Researcher: What surface does this nanobody cover on its target, the bacterial chaperone Skp? Here are the sequences.

Target: MRHFLKVTLLAIILSAGSSTFAQTLKFGHIDSNKLLSIMPEKEQAQKQIQAAAAEYDAQIKAMREEYQTLVNSYVEKRETLSEAVRNNKEVEIQDLQNRMQQFDGFAQQELQKKQNELLKPIFDKASAAIKAVGAENGFIYVFDISTGVILFNSNNSVDVMPLVKTKLGIK

Starting binder: QLQLVESGGGLVQAGGSMRLSCAASGSIRFFAMGWHRQAPGKQRELVAAIKSGETEYDDSVKGRFTISRDNTKNTVYLQMNSLKVEDTAVYYCARYFGWLGFIEYWGQGTQVTVSS

Co-folded model of the target and the binder:
Amino acid sequence: MRHFLKVTLLAIILSAGSSTFAQTLKFGHIDSNKLLSIMPEKEQAQKQIQAAAAEYDAQIKAMREEYQTLVNSYVEKRETLSEAVRNNKEVEIQDLQNRMQQFDGFAQQELQKKQNELLKPIFDKASAAIKAVGAENGFIYVFDISTGVILFNSNNSVDVMPLVKTKLGIK
Amino acid sequence: QLQLVESGGGLVQAGGSMRLSCAASGSIRFFAMGWHRQAPGKQRELVAAIKSGETEYDDSVKGRFTISRDNTKNTVYLQMNSLKVEDTAVYYCARYFGWLGFIEYWGQGTQVTVSS
């Protein structure tokens, strides 16, 4: 009978020890697309991309106008031209069309390359800021809700957007 | 800043047709463009997108809706045929940013209401 009290006391200590030091789990979320949309580096990248796109579009429009003029002139004069001159004009028209197609393809590739080069460092900066906020504030996870795969977050999930904006110096 | 302005919305009877237009204030030639819609109490969802002459449609609108573009006029169109009551929504024009499908510009939206 004298060992019964010792066993009871040990069971109480183990039960108290197991429940007393549970940590609060801290989860956060952020809309990464919204974060990217307000970063000042994105606005600068958009200005550069828009300027390059406008320049390339203006060149395509100019080449199209040249093509239309050349075709219209040929159609008007065709029946007065020798076969040799017709063939030379048709080659000239085809050459201009080929140069337009090559430029359009090149411009698309250059713009996509420029977008990727300008966007990557912005994404890396946003990602680094989210990770730093997560680590500095004791979050277990910070979920990106921009993709729609996170169906629900309660009020207990912390929107870290304000913390990330502060980390990035965004008002 | 690029501005996108939608027009052509309004009231239409079920089975009817409507054409939406989106006028851009700058070049759209090299960009993917799209239409999204938001029905009352729902999230905004993709309707149709167009890039380099390739098109993508939500399954609910395939065969009924056609997206097109005029790069010379910086304009995107949505032709909507065989309209249903469930097509009732605010329709938004969008321009995508680069390789992520990230939307960088939204229009103000135009209301489409389909009555039974």

Modeller: It covers a helical surface where hydrophobic side chains lie among glutamines and charged residues. The structures and binding changes I describe are all computed predictions, not measurements. Numbering runs sequentially along each chain, with no antibody scheme.

In the binder's CDR1 loop, Phe30 nestles among target residues including Tyr56, Ile60 and Leu111, and Arg29 forms a salt bridge with target Asp57. CDR2 touches target Gln108, while CDR3 reaches target Leu36, Gln46 and Leu119.

Researcher: Would ordering Lys51 to Arg give me a better binder than I have now?

Modeller: No, a worse binder is predicted. Neither side chain holds a steady target contact from this CDR2 position, so the contacts don't explain the loss. The starting design remains the current lead.

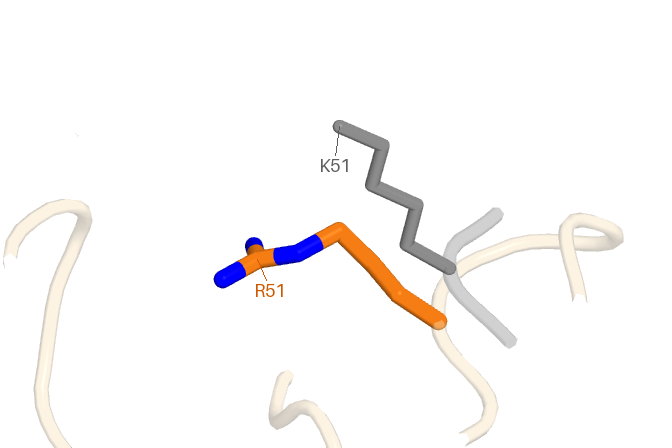
Lys51 to Arg, with the old side chain gray and the new one orange; target residues, blue in close-ups, are too distant to appear here. In every panel, a dashed line is a polar contact in that particular model; the text goes by what most predictions agree on, which may be fewer bonds.

Researcher: Sort Phe97 to Leu, Trp99 to Phe, Ile103 to Val and Glu104 to Asp, taken together, into one of three bins: stronger binder, weaker binder, or no change.

Modeller: Stronger binder, by prediction. In CDR3, Leu97 keeps target Leu119 but lets go of Gln46. Phe99 loses tryptophan's hydrogen bond to target Asn116, yet still rests against it and adds Leu119. Asp104 preserves the hydrogen bond to target Gln46, position 103 has no steady contact either way, and binder Gly98 gains a backbone hydrogen bond to target Gln115. Smaller side chains may let the loop settle better, though no single edit can take the credit. All four enter the current lead.

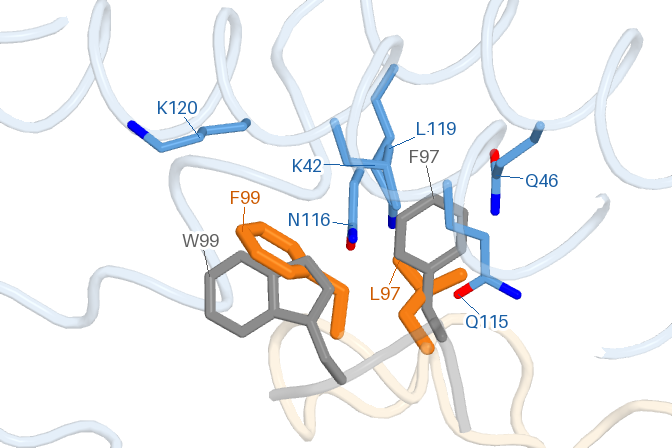
Phe97 to Leu and Trp99 to Phe, with target Gln46, Gln115, Asn116 and Leu119.

Researcher: Do Arg29 to Leu, Phe30 to Met, Gly98 to Pro and Asp104 to Glu push affinity up or down?

Modeller: Far down, in the prediction. The variant has no reliable placement, so I can only say what is put at risk. Leucine cannot form Arg29's salt bridge, methionine lacks Phe30's ring, and proline constrains the backbone that bonded to target Gln115. Any of the edits could contribute.

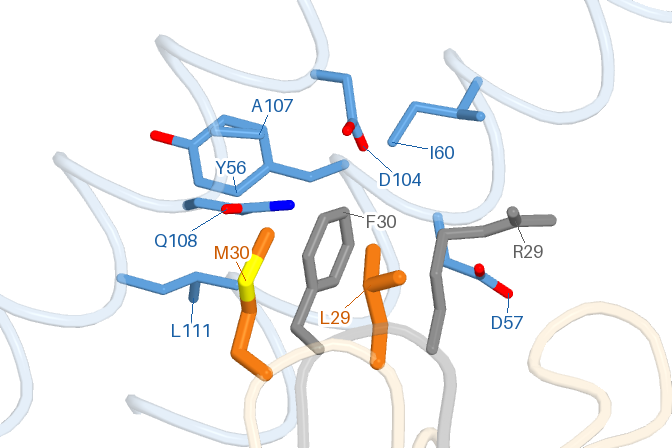
Phe30 to Met and Arg29 to Leu, with target Tyr56, Asp57, Ile60 and Leu111.

Researcher: Would Ser27 to Ile with Phe31 to Leu give me a better binder?

Modeller: No, an equivalent binder is expected. In CDR1, Ile27 trades serine's hydrogen bond to target Asp57 for added packing on Ala54. Leu31 keeps target Ala53 and exchanges Ile49 for Leu111. Elsewhere, hydrogen bonds to target Gln108 appear while the one to Gln115 goes. Gains and losses seem to cancel, and the current lead stands.

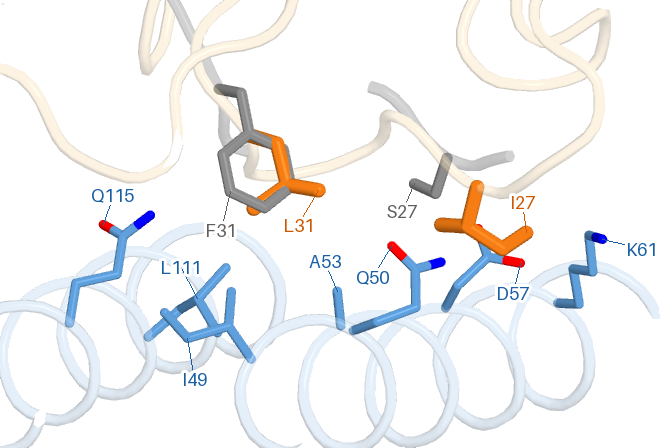
Phe31 to Leu and Ser27 to Ile, with target Ile49, Ala53, Asp57 and Leu111.

Researcher: Which bin takes Arg29 to Thr, Phe30 to Ser, Leu97 to Glu and Phe102 to Tyr: stronger, weaker or unchanged?

Modeller: Much weaker, as modelled, and where the binder would sit is uncertain. Threonine gives up the charge facing target Asp57, serine is too small to fill Phe30's place, and glutamate puts a charge where leucine met target Leu119. Tyrosine adds a hydroxyl to the ring that lay on target Asn33 and Leu36. Their effects can't be separated.

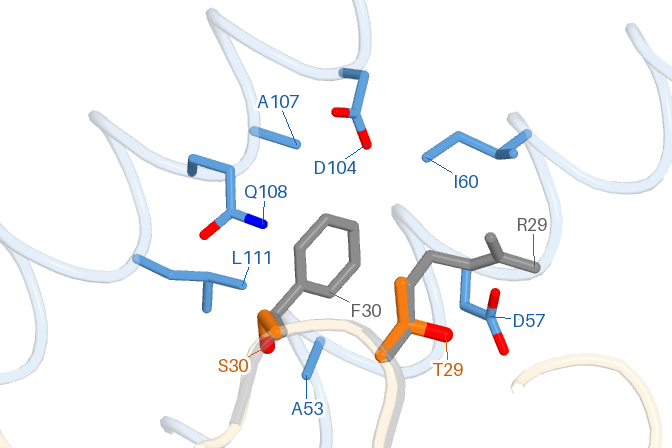
Phe30 to Ser and Arg29 to Thr, laid onto the earlier design's pose, with target Asp57, Ile60 and Leu111.

Researcher: I'd welcome your opinion on whether Phe99 to Leu pushes affinity up or down.

Modeller: Neither direction, the prediction suggests. Leu99 stays against target Asn116 but no longer reaches Leu119, so the ring appears dispensable in this version of the loop. The current lead keeps Phe99.

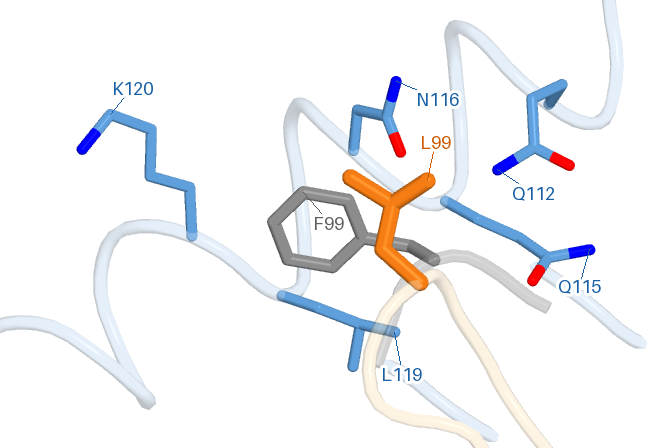
Phe99 to Leu, with target Asn116 and Leu119.

Researcher: Would I get a better binder by ordering Phe30 to Gln, Arg95 to His, Phe99 to Ser and Phe102 to His?

Modeller: No, a far worse one is predicted, with no trustworthy bound arrangement. Arg95 only grazed target Gln50, but the phenylalanines covered hydrophobic patches around target Leu111, Leu119 and Leu36. More polar replacements plausibly suit those patches poorly.

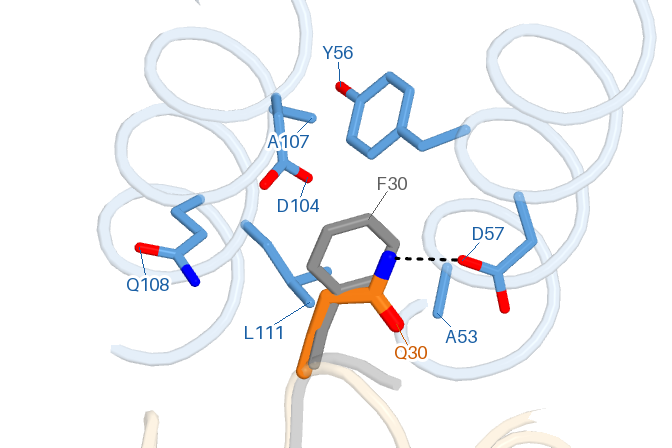
Phe30 to Gln, with target Ala53, Tyr56, Ala107 and Leu111.

Researcher: Sort Ser27 to Tyr for me: stronger, weaker or no change?

Modeller: No change in predicted binding. Like isoleucine, tyrosine lies against target Ala54 and Asp57 without serine's hydrogen bond. Other binder residues gain hydrogen bonds to target Gln108 and Gln115, but Arg29 and Phe30 slip off target Ile60. It looks like another even trade, and Ser27 stays.

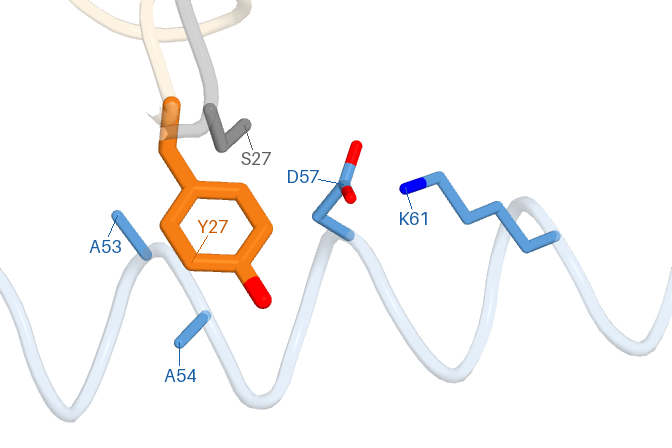
Ser27 to Tyr, with target Ala54 and Asp57.

Researcher: Which way do Tyr96 to Phe and Leu100 to Pro move affinity?

Modeller: Up, according to the prediction, and both join the current lead. Position 96 has no steady target contact before or after. Leu100 lay against target Phe123, whereas Pro100 merely brushes target Asn33, so the contacts don't account for the gain. Proline might stiffen CDR3 in a useful shape, but this round doesn't isolate it.

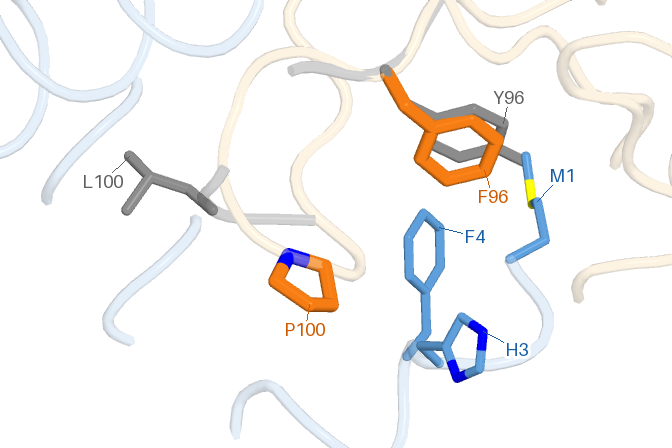
Leu100 to Pro and Tyr96 to Phe, with the old binder laid onto the new pose, beside target Met1, His3 and Phe4.

Researcher: Would ordering Ala32 to Arg improve on what I have now?

Modeller: Yes, a better binder is predicted, and it becomes the current lead. Neither residue contacts the target steadily from this CDR1 position. However, binder Lys51 and Ser52 gain hydrogen bonds to target Gln112 and Gln108, respectively, which suggests an indirect effect on how CDR2 sits.

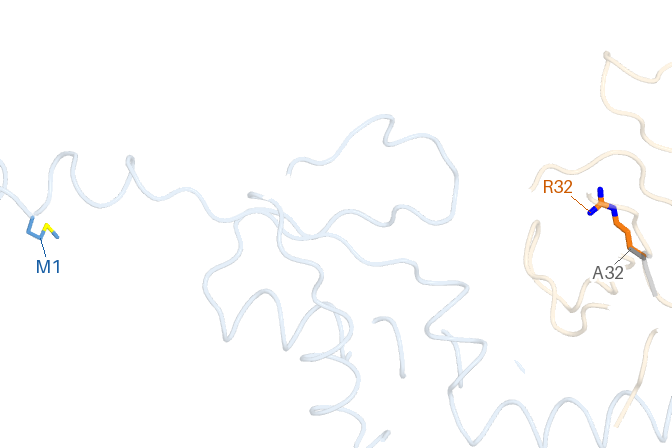
Ala32 to Arg, with target Met1.

Researcher: Where do Arg29 to Asp, Ser52 to His, Arg95 to Tyr and Gly101 to Gln belong: stronger, weaker or unchanged?

Modeller: Much weaker, by prediction, with no dependable pose to inspect. Aspartate puts a negative charge where arginine paired with target Asp57, so repulsion is plausible. The side chains that bonded to target Gln108 and Gln50 are replaced too, as is a flexible glycine skimming target Asn33, so the blame may be shared.

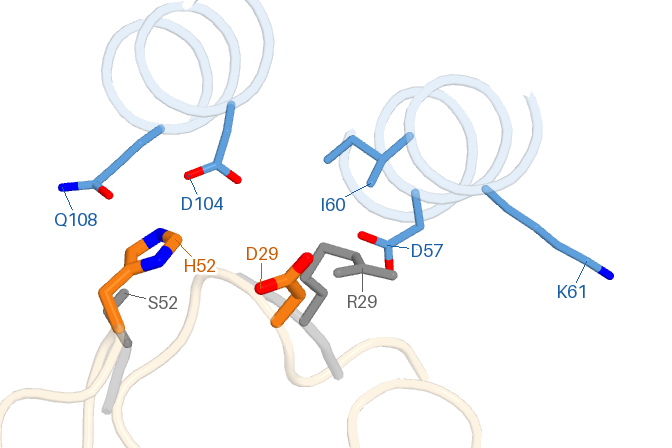
Arg29 to Asp and Ser52 to His, with target Asp57, Ile60 and Gln108.

Researcher: Do Leu97 to Val and Asp104 to Thr send affinity up or down?

Modeller: Sharply down, as computed. Leu97 spans target Ile49, Gln115 and Leu119 in the current lead, and the shorter valine reaches only Leu119. Thr104 keeps the hydrogen bond to target Gln46 and adds a backbone bond to Lys42, but drops the negative charge. Despite other new CDR3 contacts, the CDR2 hydrogen bonds disappear. Lost reach at 97 may matter, though either edit could be responsible.

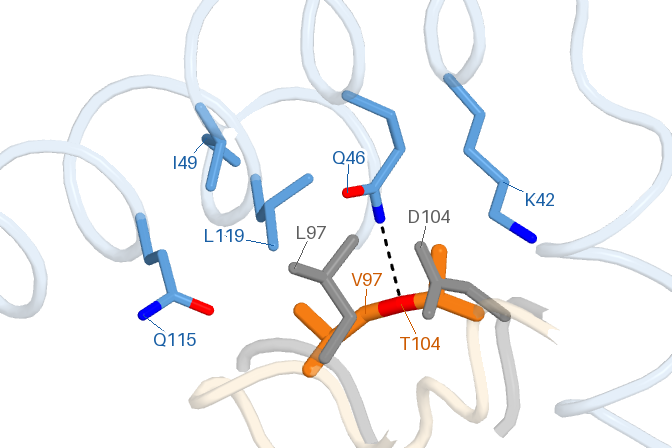
Leu97 to Val and Asp104 to Thr, with target Lys42, Gln46, Ile49, Gln115 and Leu119.

Researcher: Would Arg29 to Asn, Arg95 to Leu, Phe99 to Gln and Tyr105 to His give me a better binder?

Modeller: No, a far worse binder is expected. Asn29 offers target Asp57 a hydrogen bond in place of the salt bridge and leaves Ile60. Leu95 loses the bond to target Gln50, and Gln99 abandons the packing on target Leu119 and Phe123. His105 rests on target Gln46 as tyrosine did. A new salt bridge from binder Asp104 to target Lys42 apparently cannot make up the difference.

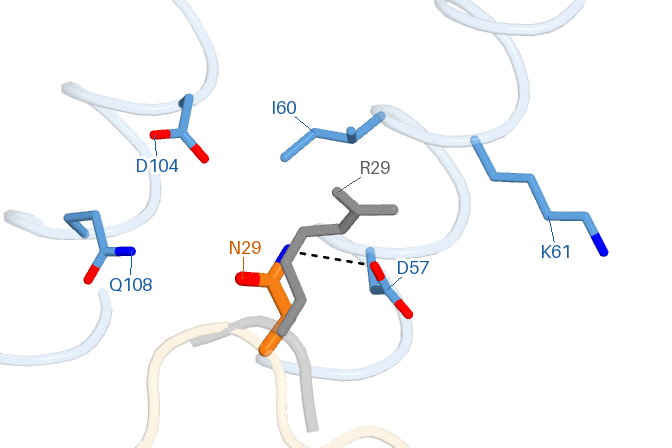
Arg29 to Asn, with target Asp57 and Ile60.

Researcher: Pick a bin for Ser27 to Glu with Phe99 to Ile: stronger, weaker or no change.

Modeller: Weaker, in the model. Glu27 loses serine's hydrogen bonds to target Gln50 and Asp57 and brings a like charge close to that aspartate. Ile99 has no steady contact where the ring met target Leu119 and Phe123. Since bulky neutral residues were tolerated at 27, charge is a likelier problem there than size, but the lost packing at 99 could also explain the result.

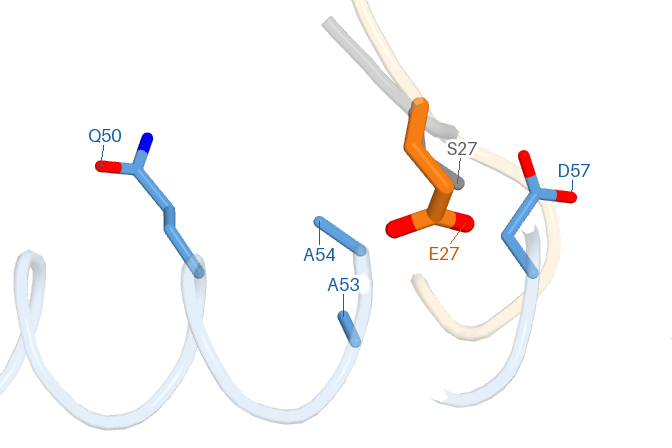
Ser27 to Glu, with target Gln50, Ala53 and Asp57.

Researcher: What is your view of Phe31 to Ile with Phe99 to Ile: affinity up or down?

Modeller: Predicted affinity goes far down. Ile31 loses target Ile49 and only grazes Ala53, Leu111 and Gln115. Ile99 holds target Phe123 but not Leu119, and binder Leu97 and Gly98 both release target Gln115. Leucine was tolerated at each position in an earlier lead, so isoleucine's branching near the backbone may fit poorly, though the surrounding sequence differs too.

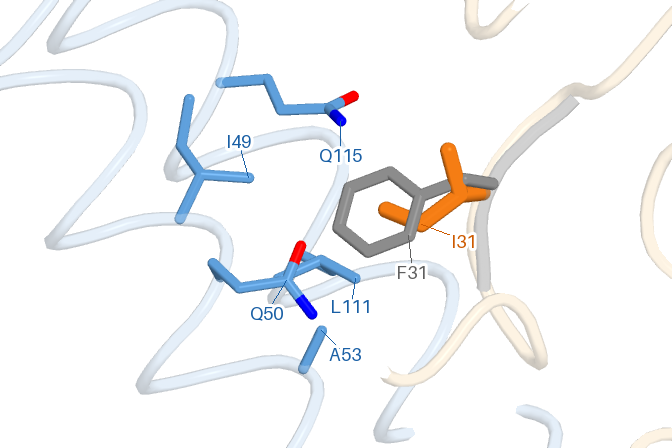
Phe31 to Ile, with target Ile49, Ala53, Leu111 and Gln115.

Researcher: Would ordering Leu97 to Asp with Gly98 to Leu get me a better binder?

Modeller: No, the prediction is a far worse one. Asp97 gains a salt bridge to target Lys42 and a hydrogen bond to Gln115, but gives up packing on Ile49 and Leu119. Leu98 leans on target Gln115 without glycine's backbone bond, and the CDR2 hydrogen bonds vanish. The new polar contacts seem a poor exchange for that fit.

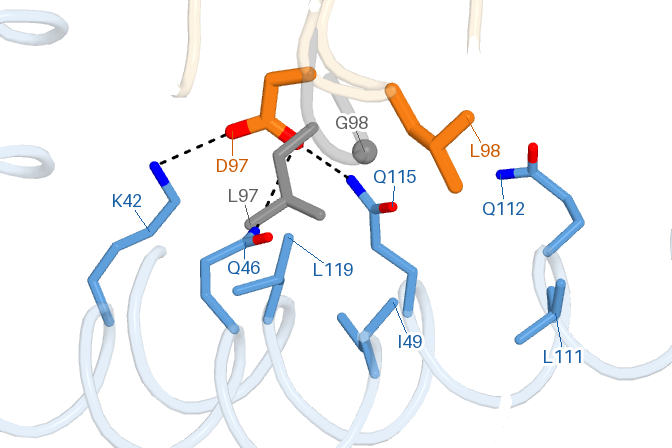
Leu97 to Asp and Gly98 to Leu, with target Lys42, Ile49, Gln115 and Leu119.

Researcher: Which design comes out best overall?

Modeller: The current lead, predicted to bind far better than the start, with a confidently modelled interface. It carries Ala32 to Arg, Tyr96 to Phe, Phe97 to Leu, Trp99 to Phe, Leu100 to Pro, Ile103 to Val and Glu104 to Asp.

Final binder: QLQLVESGGGLVQAGGSMRLSCAASGSIRFFRMGWHRQAPGKQRELVAAIKSGETEYDDSVKGRFTISRDNTKNTVYLQMNSLKVEDTAVYYCARFLGFPGFVDYWGQGTQVTVSS

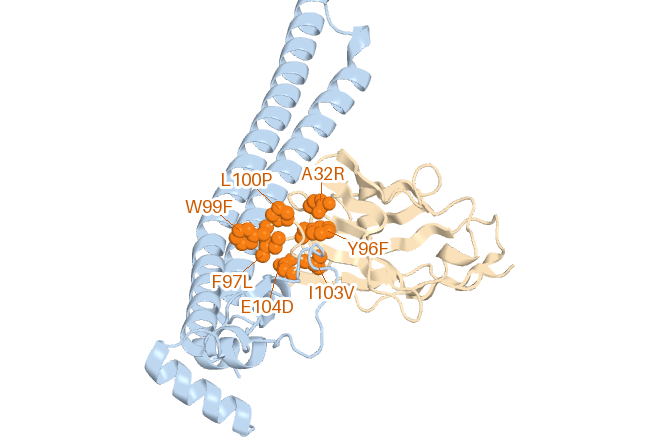
The whole final complex, with the target pale blue, the binder pale orange and side chains that differ from the start as orange spheres.

Researcher: So what does this target want from a binder?

Modeller: The predictions favor hydrophobic packing edged with polar contacts. In CDR1, that means an aromatic Phe30 among target Tyr56, Ile60 and Leu111, a positive Arg29 facing target Asp57, and phenylalanine or perhaps leucine at 31. In CDR3, they favor Leu97 reaching target Ile49 and Leu119, glycine at 98 beside target Gln115, and hydrophobic side chains at 99 and 102. Around the edge, binder Lys51, Ser52, Arg95 and Asp104 hydrogen-bond to target glutamines. Arg32 and the pairing of Phe96 with Pro100 are favored despite little direct contact.

They disfavor replacing Arg29 or Phe30, acidic residues near target Asp57, short or charged residues at 97, isoleucine at 31 or 99, polar residues at 99, and arginine at 51. Apart from that last case, these warnings come from combined edits, so they are less certain for any one position.